# Tuning a minibinder against an archease domain-containing protein

The target, an archease domain-containing protein from Streptomycetaceae (possibly a single domain of it): MDGREPVAPRRPGARGHRTLPHTADLRVEAWAPTAGDCVAEAVRAMVESFADTSGAAPVGERTCPVAAGSGEDLLVTVLEEVVYRLDAHGEIPLDVEVDADVGTDTGTGASRAAGGGPGPLVRFRMADAGTAREVGAVPKAVSLHDLRLRHDPDGWACGVTLDV

The starting binder, 83 residues long: GREELLARMRELKRRAERGELDVREAQIELFEAYDEFILLPEADLAEYAPLWRRFLKGKQEGDEELWREATVDAFQWMIRNLE

Computed backbone of the complex, before any changes:
Amino acid sequence: MDGREPVAPRRPGARGHRTLPHTADLRVEAWAPTAGDCVAEAVRAMVESFADTSGAAPVGERTCPVAAGSGEDLLVTVLEEVVYRLDAHGEIPLDVEVDADVGTDTGTGASRAAGGGPGPLVRFRMADAGTAREVGAVPKAVSLHDLRLRHDPDGWACGVTLDV
Amino acid sequence: GREELLARMRELKRRAERGELDVREAQIELFEAYDEFILLPEADLAEYAPLWRRFLKGKQEGDEELWREATVDAFQWMIRNLE
């Protein structure tokens, strides 16, 4: 908040006003021994923030490659997939597995499938969102501001902000 | 199949060029197209990733020109890979 760009000075004697955009946010932070598991934990945190999935009706599984060249791209894309599936298909994940290997440098390391196969893979087990109980604000987007996926001494950690 | 997917990508590109998709509709159609596109074995998904990242950046920043251009470029990339 305090890091916001200052407003340009006005001419002496000028009069004015404005309103600025305000977005409700939810911060997700997650950690795990591997980068893929860390992304999976972020998905679980997102879903749990808005849905109680106990008793939700399963509708199927999907496994797909993720179009992501870096760990940060992997994180944002997998989370945006959840937003998309809910919005367009009324589905939410009950379970998620992410099969990815990410460089240990910064959050910009290349992402790829573990074991050197074709790019990162995600498997979702999906449920009908109409059979889950809403427990919080439904995210409408994943913010790129302050998005992180990093290897630190204790394993992998990530942070992401959701627009709710 | 492939012919149907190609026809749909061409129609979506035309709609995007005409400003007929808002940002929510564009994101939905990009994911819908991607879900069908990954069923085809020849696509290099690493080439798609930066187009998708540009779309997200434009959406996040409210930069309509950026996300509209990224949308058109993404459908054109899909067309190129289906032809």
């Amino acid at each position: 908040m305090d890091g916001r760009e200052p407003v340009a000075p006005r001419r002496p004697g000028a009069r004015g006003h404005r309103t600025l955009p305000h977005t409700a946010d939810l911060r997700v932070e997650a950690w795990a021994p591997t980068a893929g598991d860390c992304v999976a934990e972020a998905v679980r945190a997102m879903v749990e923030s808005f849905a109680d999935t106990s008793g939700a009706a399963p509708v199927g599984e999907r496994t797909c490659p993720v179009a992501a060249g870096s760990g940060e791209d992997l994180l944002v894309t997998v989370l945006e997939e959840v937003v998309y599936r809910l919005d367009a298909h009324g589905e939410i994940p009950l379970d998620v597995e992410v099969d990815a290997d990410v460089g240990t440098d910064t959050g910009t390391g290349a992402s790829r499938a573990a074991g050197g196969g074709p790019g990162p893979l995600v498997r979702f087990r999906m449920a009908d969102a109409g059979t889950a109980r809403e427990v919080g604000a439904v995210p409408k987007a994943v913010s790129l501001h302050d998005l992180r996926l990093r290897h630190d001494p204790d394993g992998w950690a990530c942070g992401v902000t959701l627009d709710v | 199949g492939r012919e149907e997917l190609l026809a749909r990508m061409r129609e979506l590109k035309r709609r995007a060029e005409r400003g007929e998709l808002d940002v929510r509709e564009a994101q939905i159609e990009l994911f819908e197209a991607y879900d069908e596109f990954i069923l085809l074995p020849e696509a290099d998904l690493a080439e798609y990733a930066p187009l998708w990242r540009r779309f997200l950046k434009g959406k996040q920043e409210g930069d309509e020109e950026l996300w509209r251009e990224a949308t058109v470029d993404a459908f054109q990339w899909m067309i190129r890979n289906l032809e």

The site centres on a target helix carrying the acidic D73, E80, E81 and D87, along with V76, T77 and Y84. It is flanked by the largely nonpolar target stretch from C64 to A68 and by target K140 to H145. The binder meets this surface with its second and third helices.

All structures and binding outcomes here come from prediction, and none has been measured. Each variant is made by changing the running best binder, initially the starting design, and is compared with it.

## 1. F31M and L45F

What's the verdict on F31M with L45F? Unfavourable, with far weaker predicted binding.

Binder F31, in helix 2, lies against target E80, E81 and Y84, and methionine keeps only the last two. In helix 3, binder L45 rests on target P65, whereas phenylalanine meets target P118 instead. Binder D35 also loses its links to target R62 and Y84, and binder I38 parts from target C64. Either change could be responsible, and neither is kept.

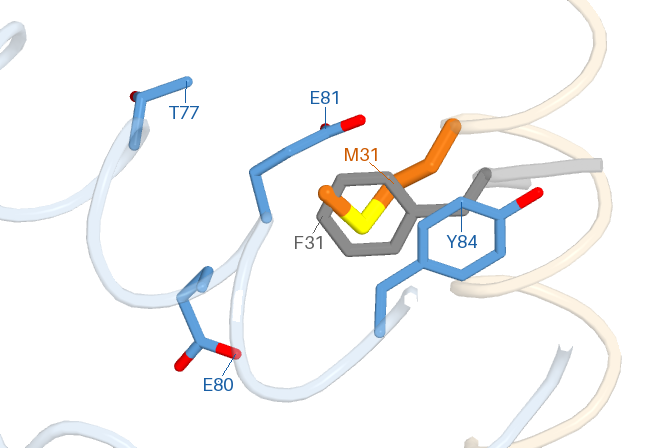
F31M beside target T77, E80, E81 and Y84, with the old side chain gray, the new one orange and the target's residues blue. These views use one predicted model apiece and draw its polar contacts as dashes; only those that persist from model to model count as bonds in the text.

## 2. R24M and R53N

True or false: R24M with R53N weakens predicted binding. True, and by a wide margin.

Binder R24 in helix 2 forms a salt bridge with target D87, and binder R53 in helix 3 forms another with target D73. The variant has no reliable bound arrangement, so its contacts are unknown. Removing positive partners from both ends of an acidic helix is a plausible cause.

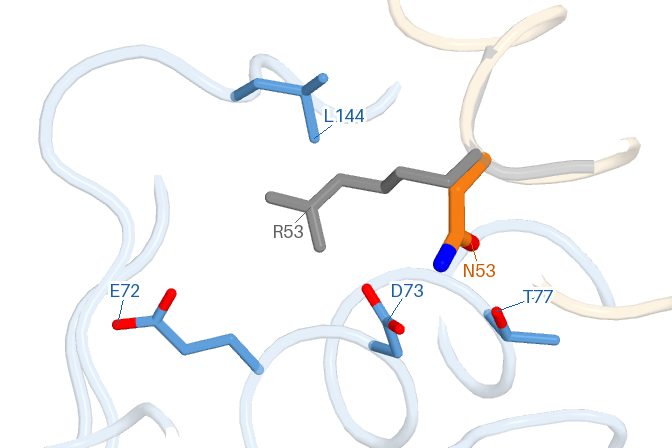
R53N, overlaid on the earlier pose, with target E72, D73, T77 and L144.

## 3. F31D and K57R

Is the F31D, K57R variant worth synthesizing for tighter binding? No, it is expected to bind far worse.

The prediction fails to settle on a complex. Aspartate would replace the binder's F31 ring with a negative charge beside target E80 and E81, inviting repulsion. Binder K57, in helix 3, only grazes target L144 and stays positive as arginine, making it the less likely culprit.

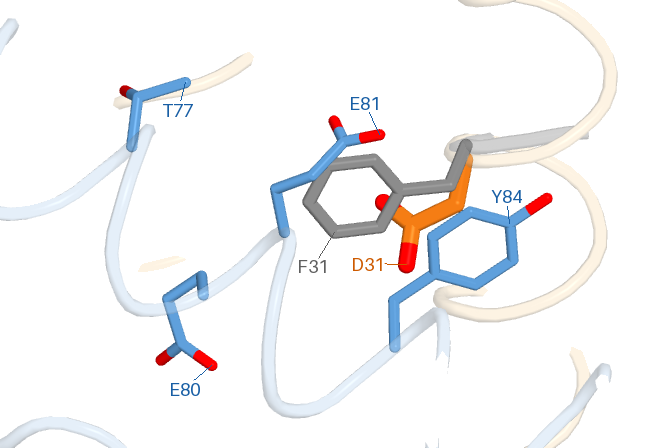
F31D, overlaid on the earlier pose, with target T77, E80, E81 and Y84.

## 4. F31V and L56F

Is F31V with L56F predicted to improve on the running best? No, it is a large step backward.

Binder L56, in helix 3, fits against target V76 and E80, and binder F31 also touches that glutamate. Valine may leave a gap while phenylalanine crowds its neighbours, but the variant's placement is too uncertain to check either idea.

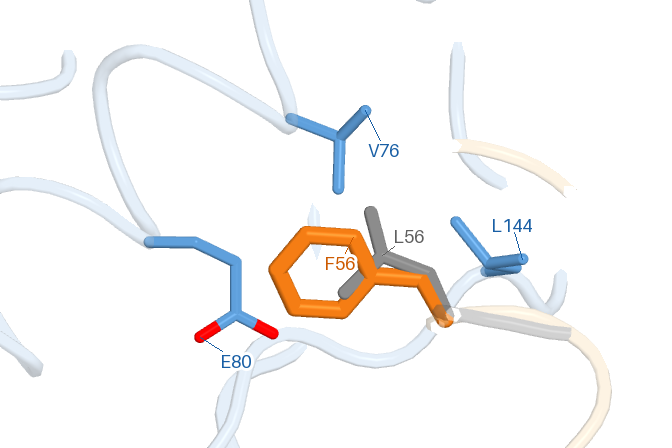
L56F, overlaid on the earlier pose, with target V76, E80 and L144.

## 5. I38V

Can the I38V variant out-bind the running best? Yes, it is predicted to.

Binder I38, in helix 2, touches target C64 and P65. Valine, shorter by one carbon, retains only the proline contact. A smaller branched side chain may sit more comfortably here, though the contacts do not explain the gain. I38V is carried forward.

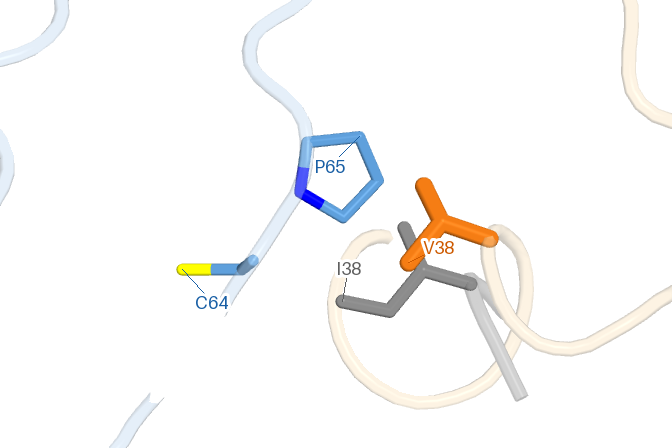
I38V beside target C64 and P65.

## 6. Q27K and W52Y

What's the verdict on Q27K with W52Y? Unfavourable: computed binding falls steeply.

Binder Q27, in helix 2, hydrogen-bonds to target E80. Binder W52, in helix 3, both leans on target T77 and hydrogen-bonds to it. No dependable complex emerges for the variant. Lysine should suit a glutamate partner, so suspicion falls on tyrosine, which has a smaller ring than tryptophan and holds its donor elsewhere.

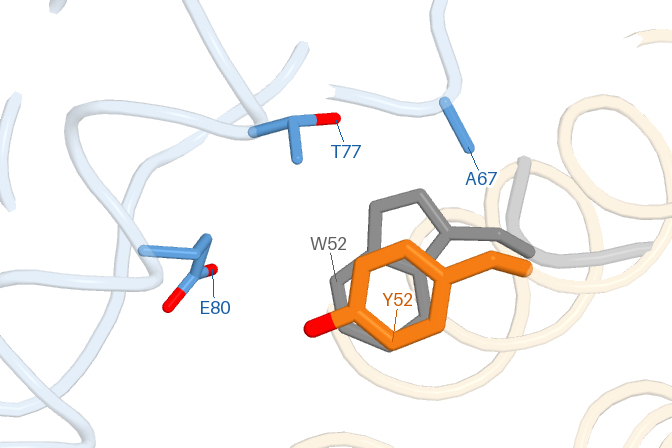
W52Y, overlaid on the earlier pose, with target A67, T77 and E80.

## 7. R53A

True or false: R53A makes this a weaker binder. True, it is predicted to be much weaker.

Binder R53 lies along target D73 and pairs with its charge. Alanine has neither the reach nor the charge, and the binder can no longer be placed with confidence. Because this change comes alone, it shows that the arginine matters, and its loss may be enough to account for variant 2.

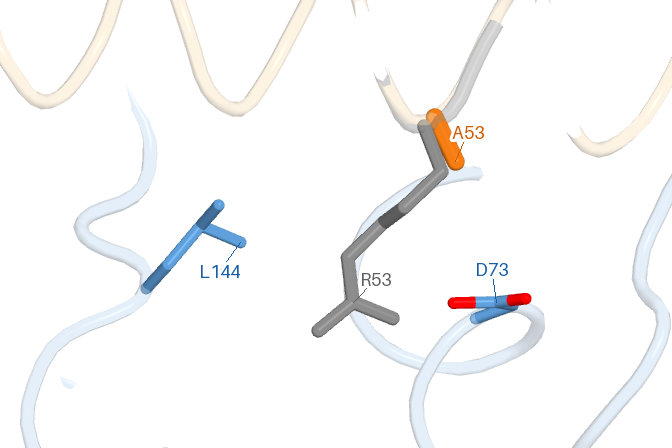
R53A, overlaid on the earlier pose, with target D73 and L144.

## 8. I28V and E32M

If tighter binding is the goal, is I28V with E32M worth making? No, its predicted binding is far worse.

Both positions are in helix 2. Binder I28 covers target Y84 and A88, while binder E32 rests on that same tyrosine and hydrogen-bonds to it and to target H89. The new contacts are unresolved. Valine offers less surface and methionine is a poor hydrogen-bond partner, so either could undermine this patch.

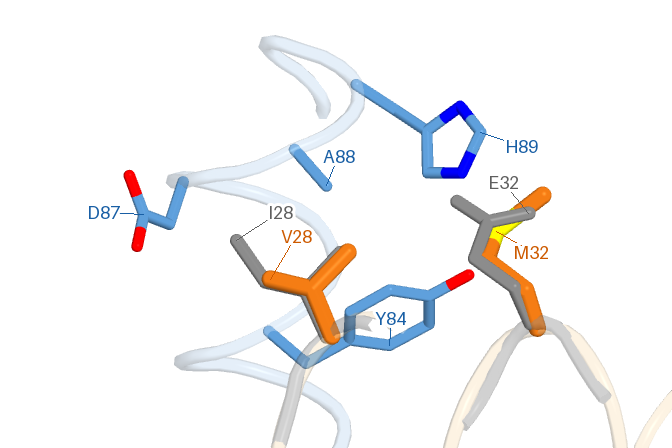
I28V and E32M, overlaid on the earlier pose, with target Y84, D87, A88 and H89.

## 9. F31H

Would F31H be an improvement on the running best? No, the prediction is a major setback.

Histidine still touches target Y84 and gains a hydrogen bond to target E81, but gives up phenylalanine's packing against target E80 and E81. Binder D35 also loses its salt bridge to target R62, and binder Y48 its contact with target A67. This lone change suggests that a broad nonpolar ring is worth more here than a hydrogen bond, even among acidic neighbours.

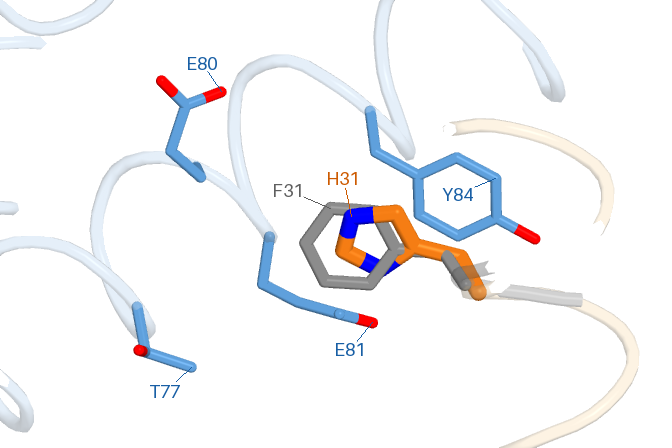
F31H beside target T77, E80, E81 and Y84.

## 10. D35I and A46S

Can D35I with A46S out-bind the running best? No, it is predicted to fall far short.

Binder D35, in helix 2, forms salt bridges with target R62 and R85, although it sits near the like-charged target E81. Binder A46, in helix 3, has no lasting contact. The variant yields no trustworthy pose, but the likelier problem is isoleucine, which offers no polar partner to this cluster of charges.

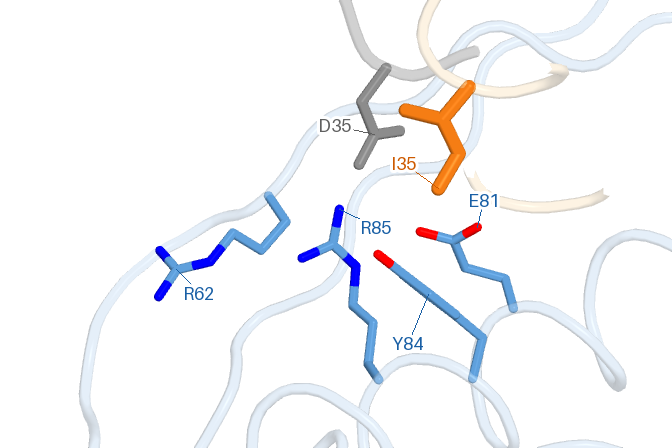
D35I beside target R62, E81, Y84 and R85.

## 11. D35P and R53K

What's the verdict on D35P with R53K? Unfavourable, with modelled binding greatly reduced.

Proline removes the charge that binder D35 presents to target R62 and R85, and it tends to disrupt helices. Lysine keeps the charge of binder R53 but lacks arginine's flat, forked end for engaging target D73. With two changes and no clear bound structure, whether lysine alone would serve remains open.

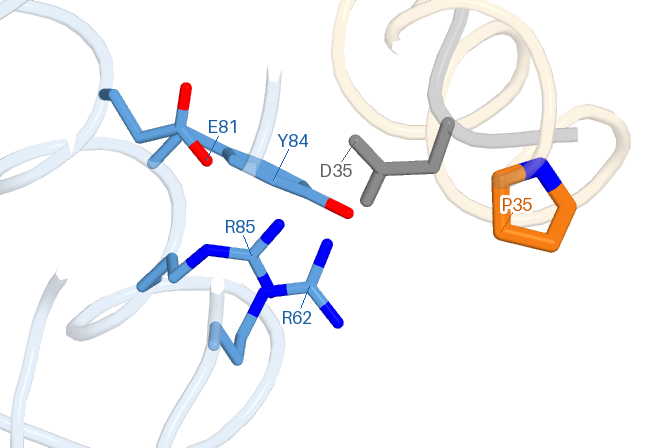
D35P, overlaid on the earlier pose, with target R62, E81, Y84 and R85.

## 12. F31V and A46I

True or false: F31V with A46I lowers predicted affinity. True, it drops sharply.

The binder again finds no convincing position. Valine probably cannot span target E80, E81 and Y84 as binder F31 does, which fits the poor showing of methionine, aspartate and histidine there. Binder A46 has no consistent target partner, though added bulk at that position could also contribute.

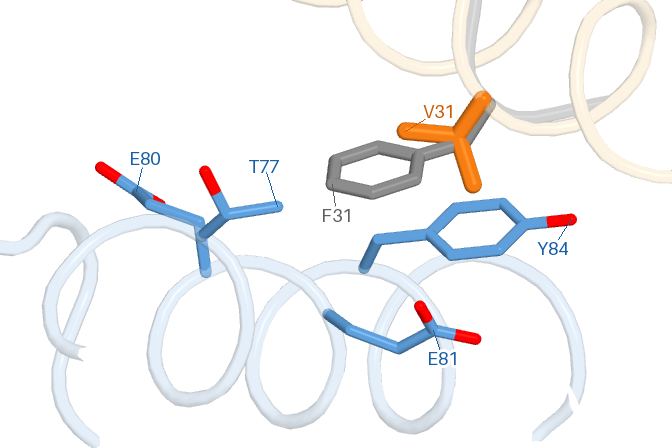
F31V, overlaid on the earlier pose, with target T77, E80, E81 and Y84.

## 13. Q27K and W52S

Does Q27K with W52S merit synthesis in a search for tighter binding? No, it is expected to bind much more weakly.

Binder K27 turns the hydrogen bond with target E80 into a salt bridge, but binder S52 loses tryptophan's hold on target T77. Binder I28 also parts from target Y84, binder L56 from target V76, and binder K59 from its salt bridge with target E80. The missing tryptophan is a plausible cause both here and in variant 6. However, both variants also carry Q27K, so lysine is not cleared.

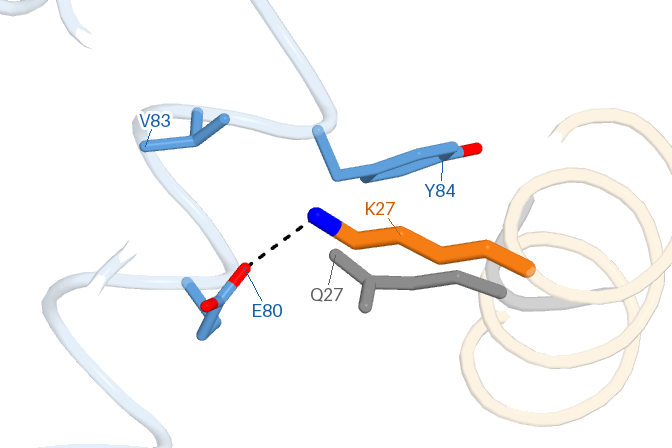
Q27K beside target E80, V83 and Y84.

## 14. D35H and K59R

Is D35H with K59R predicted to be an improvement on the running best? Yes, it is.

Binder H35 gives up aspartate's salt bridges to target R62 and R85. In exchange it nestles against target C64 and Y84 and hydrogen-bonds to target E81, formerly a like-charged neighbour. In helix 3, binder R59 keeps lysine's salt bridge to target E80 and adds a hydrogen bond to the backbone of target V142. Meanwhile, binder I28 loses touch with target A88, and binder L56 with target E80.

Relief of repulsion and the new backbone bond could each help. Unlike isoleucine or proline, histidine removes the negative charge while remaining polar. Both changes are carried forward.

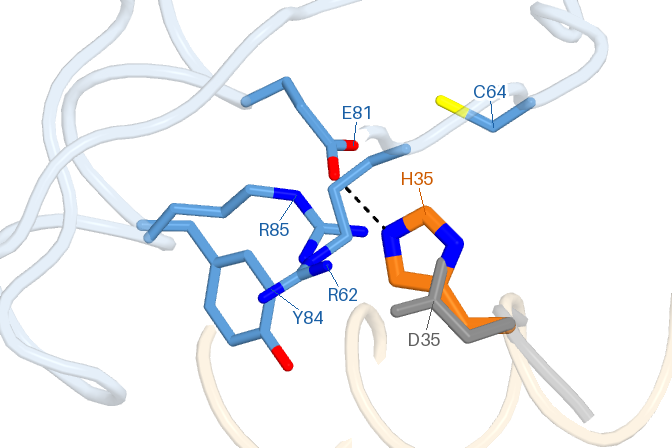
D35H beside target R62, C64, E81, Y84 and R85.

## 15. Q27R and P41A

Can Q27R with P41A out-bind the running best? Yes, according to the prediction it can.

Where glutamine hydrogen-bonds to target E80, binder R27 forms salt bridges with target E80 and D87 and hydrogen-bonds to the backbone of target K140. Binder I28 regains target A88, and binder W52 and L56 both close against target E80. Binder position 41, in a loop, makes no persistent contact before or after.

Arginine is the likelier source of the gain, since it reaches partners that lysine misses in variant 13, but an effect through the loop cannot be excluded. Both changes are kept.

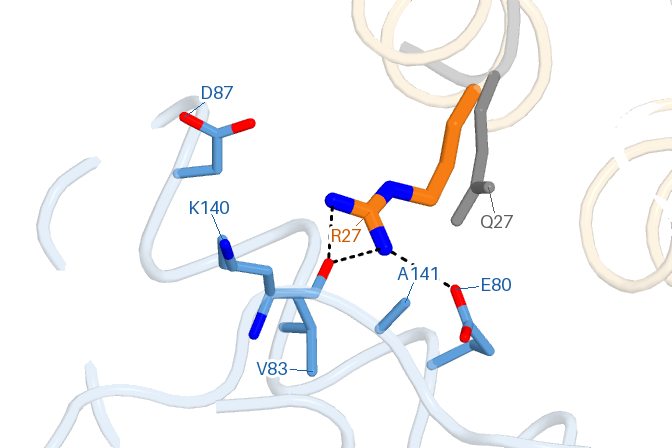
Q27R beside target E80, V83, D87, K140 and A141.

## 16. E42T and A46T

What's the verdict on E42T with A46T? Neutral: predicted binding is about the same.

Neither original residue steadily engages the target. Binder T42, in the loop, now meets target G116, and binder T46 brushes target A68. Binder R59 picks up target A141, while binder I28 loses target Y84. These gains may be too peripheral to matter, or may be offset by the loss. The running best stays as it is.

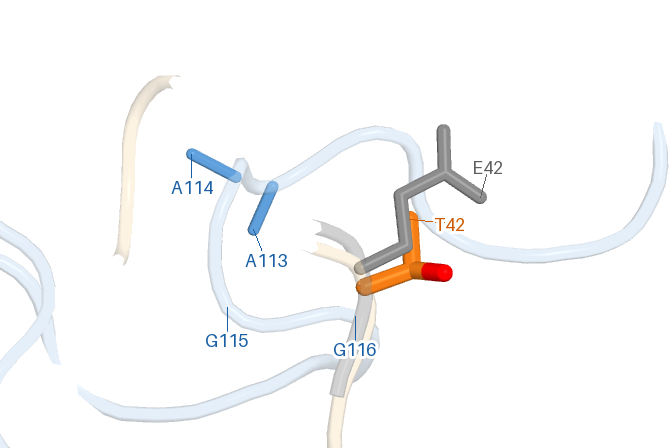
E42T beside target A113, A114, G115 and G116.

## The overall best and what this target wants

Variant 15 is the overall best. It carries Q27R, D35H, I38V, P41A and K59R, and is predicted to bind far better than the start, with a confidently modelled interface.

Its sequence: GREELLARMRELKRRAERGELDVREARIELFEAYHEFVLLAEADLAEYAPLWRRFLKGRQEGDEELWREATVDAFQWMIRNLE

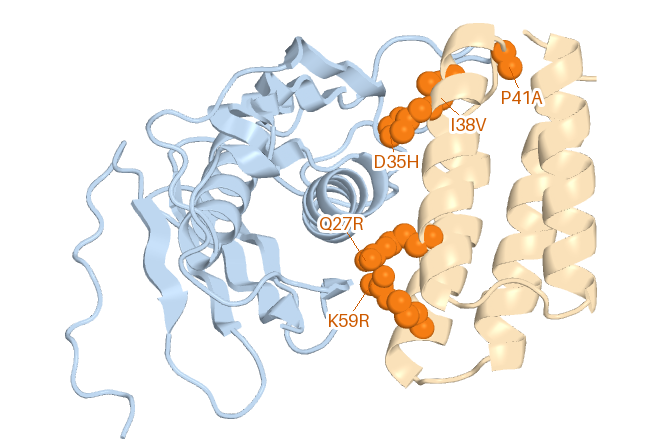
The whole final complex, with the target pale blue, the binder pale orange and the side chains that differ from the start as orange spheres.

The predictions favour an aromatic centre ringed by arginines. Binder F31 lies across target E80, E81 and Y84, and binder W52 covers target T77 and E80. Around them, binder R53 pairs with target D73, while binder R24, R27 and R59 engage target E80 or D87, with the last two arginines also reaching target backbone. The evidence is firmest for binder F31 and R53, each changed alone.

The predictions also favour a small branched valine at binder position 38, facing target P65. On the weaker evidence of paired changes, they favour a polar histidine at binder position 35, aliphatic side chains at 28, 45 and 56, and a hydrogen-bonding glutamate at 32.

They argue against smaller or more polar replacements for the binder's central aromatics, against removing its positive charge opposite target D73, and probably against isoleucine or proline at binder position 35. Extra contacts from threonines at binder positions 42 and 46 bring no clear predicted benefit.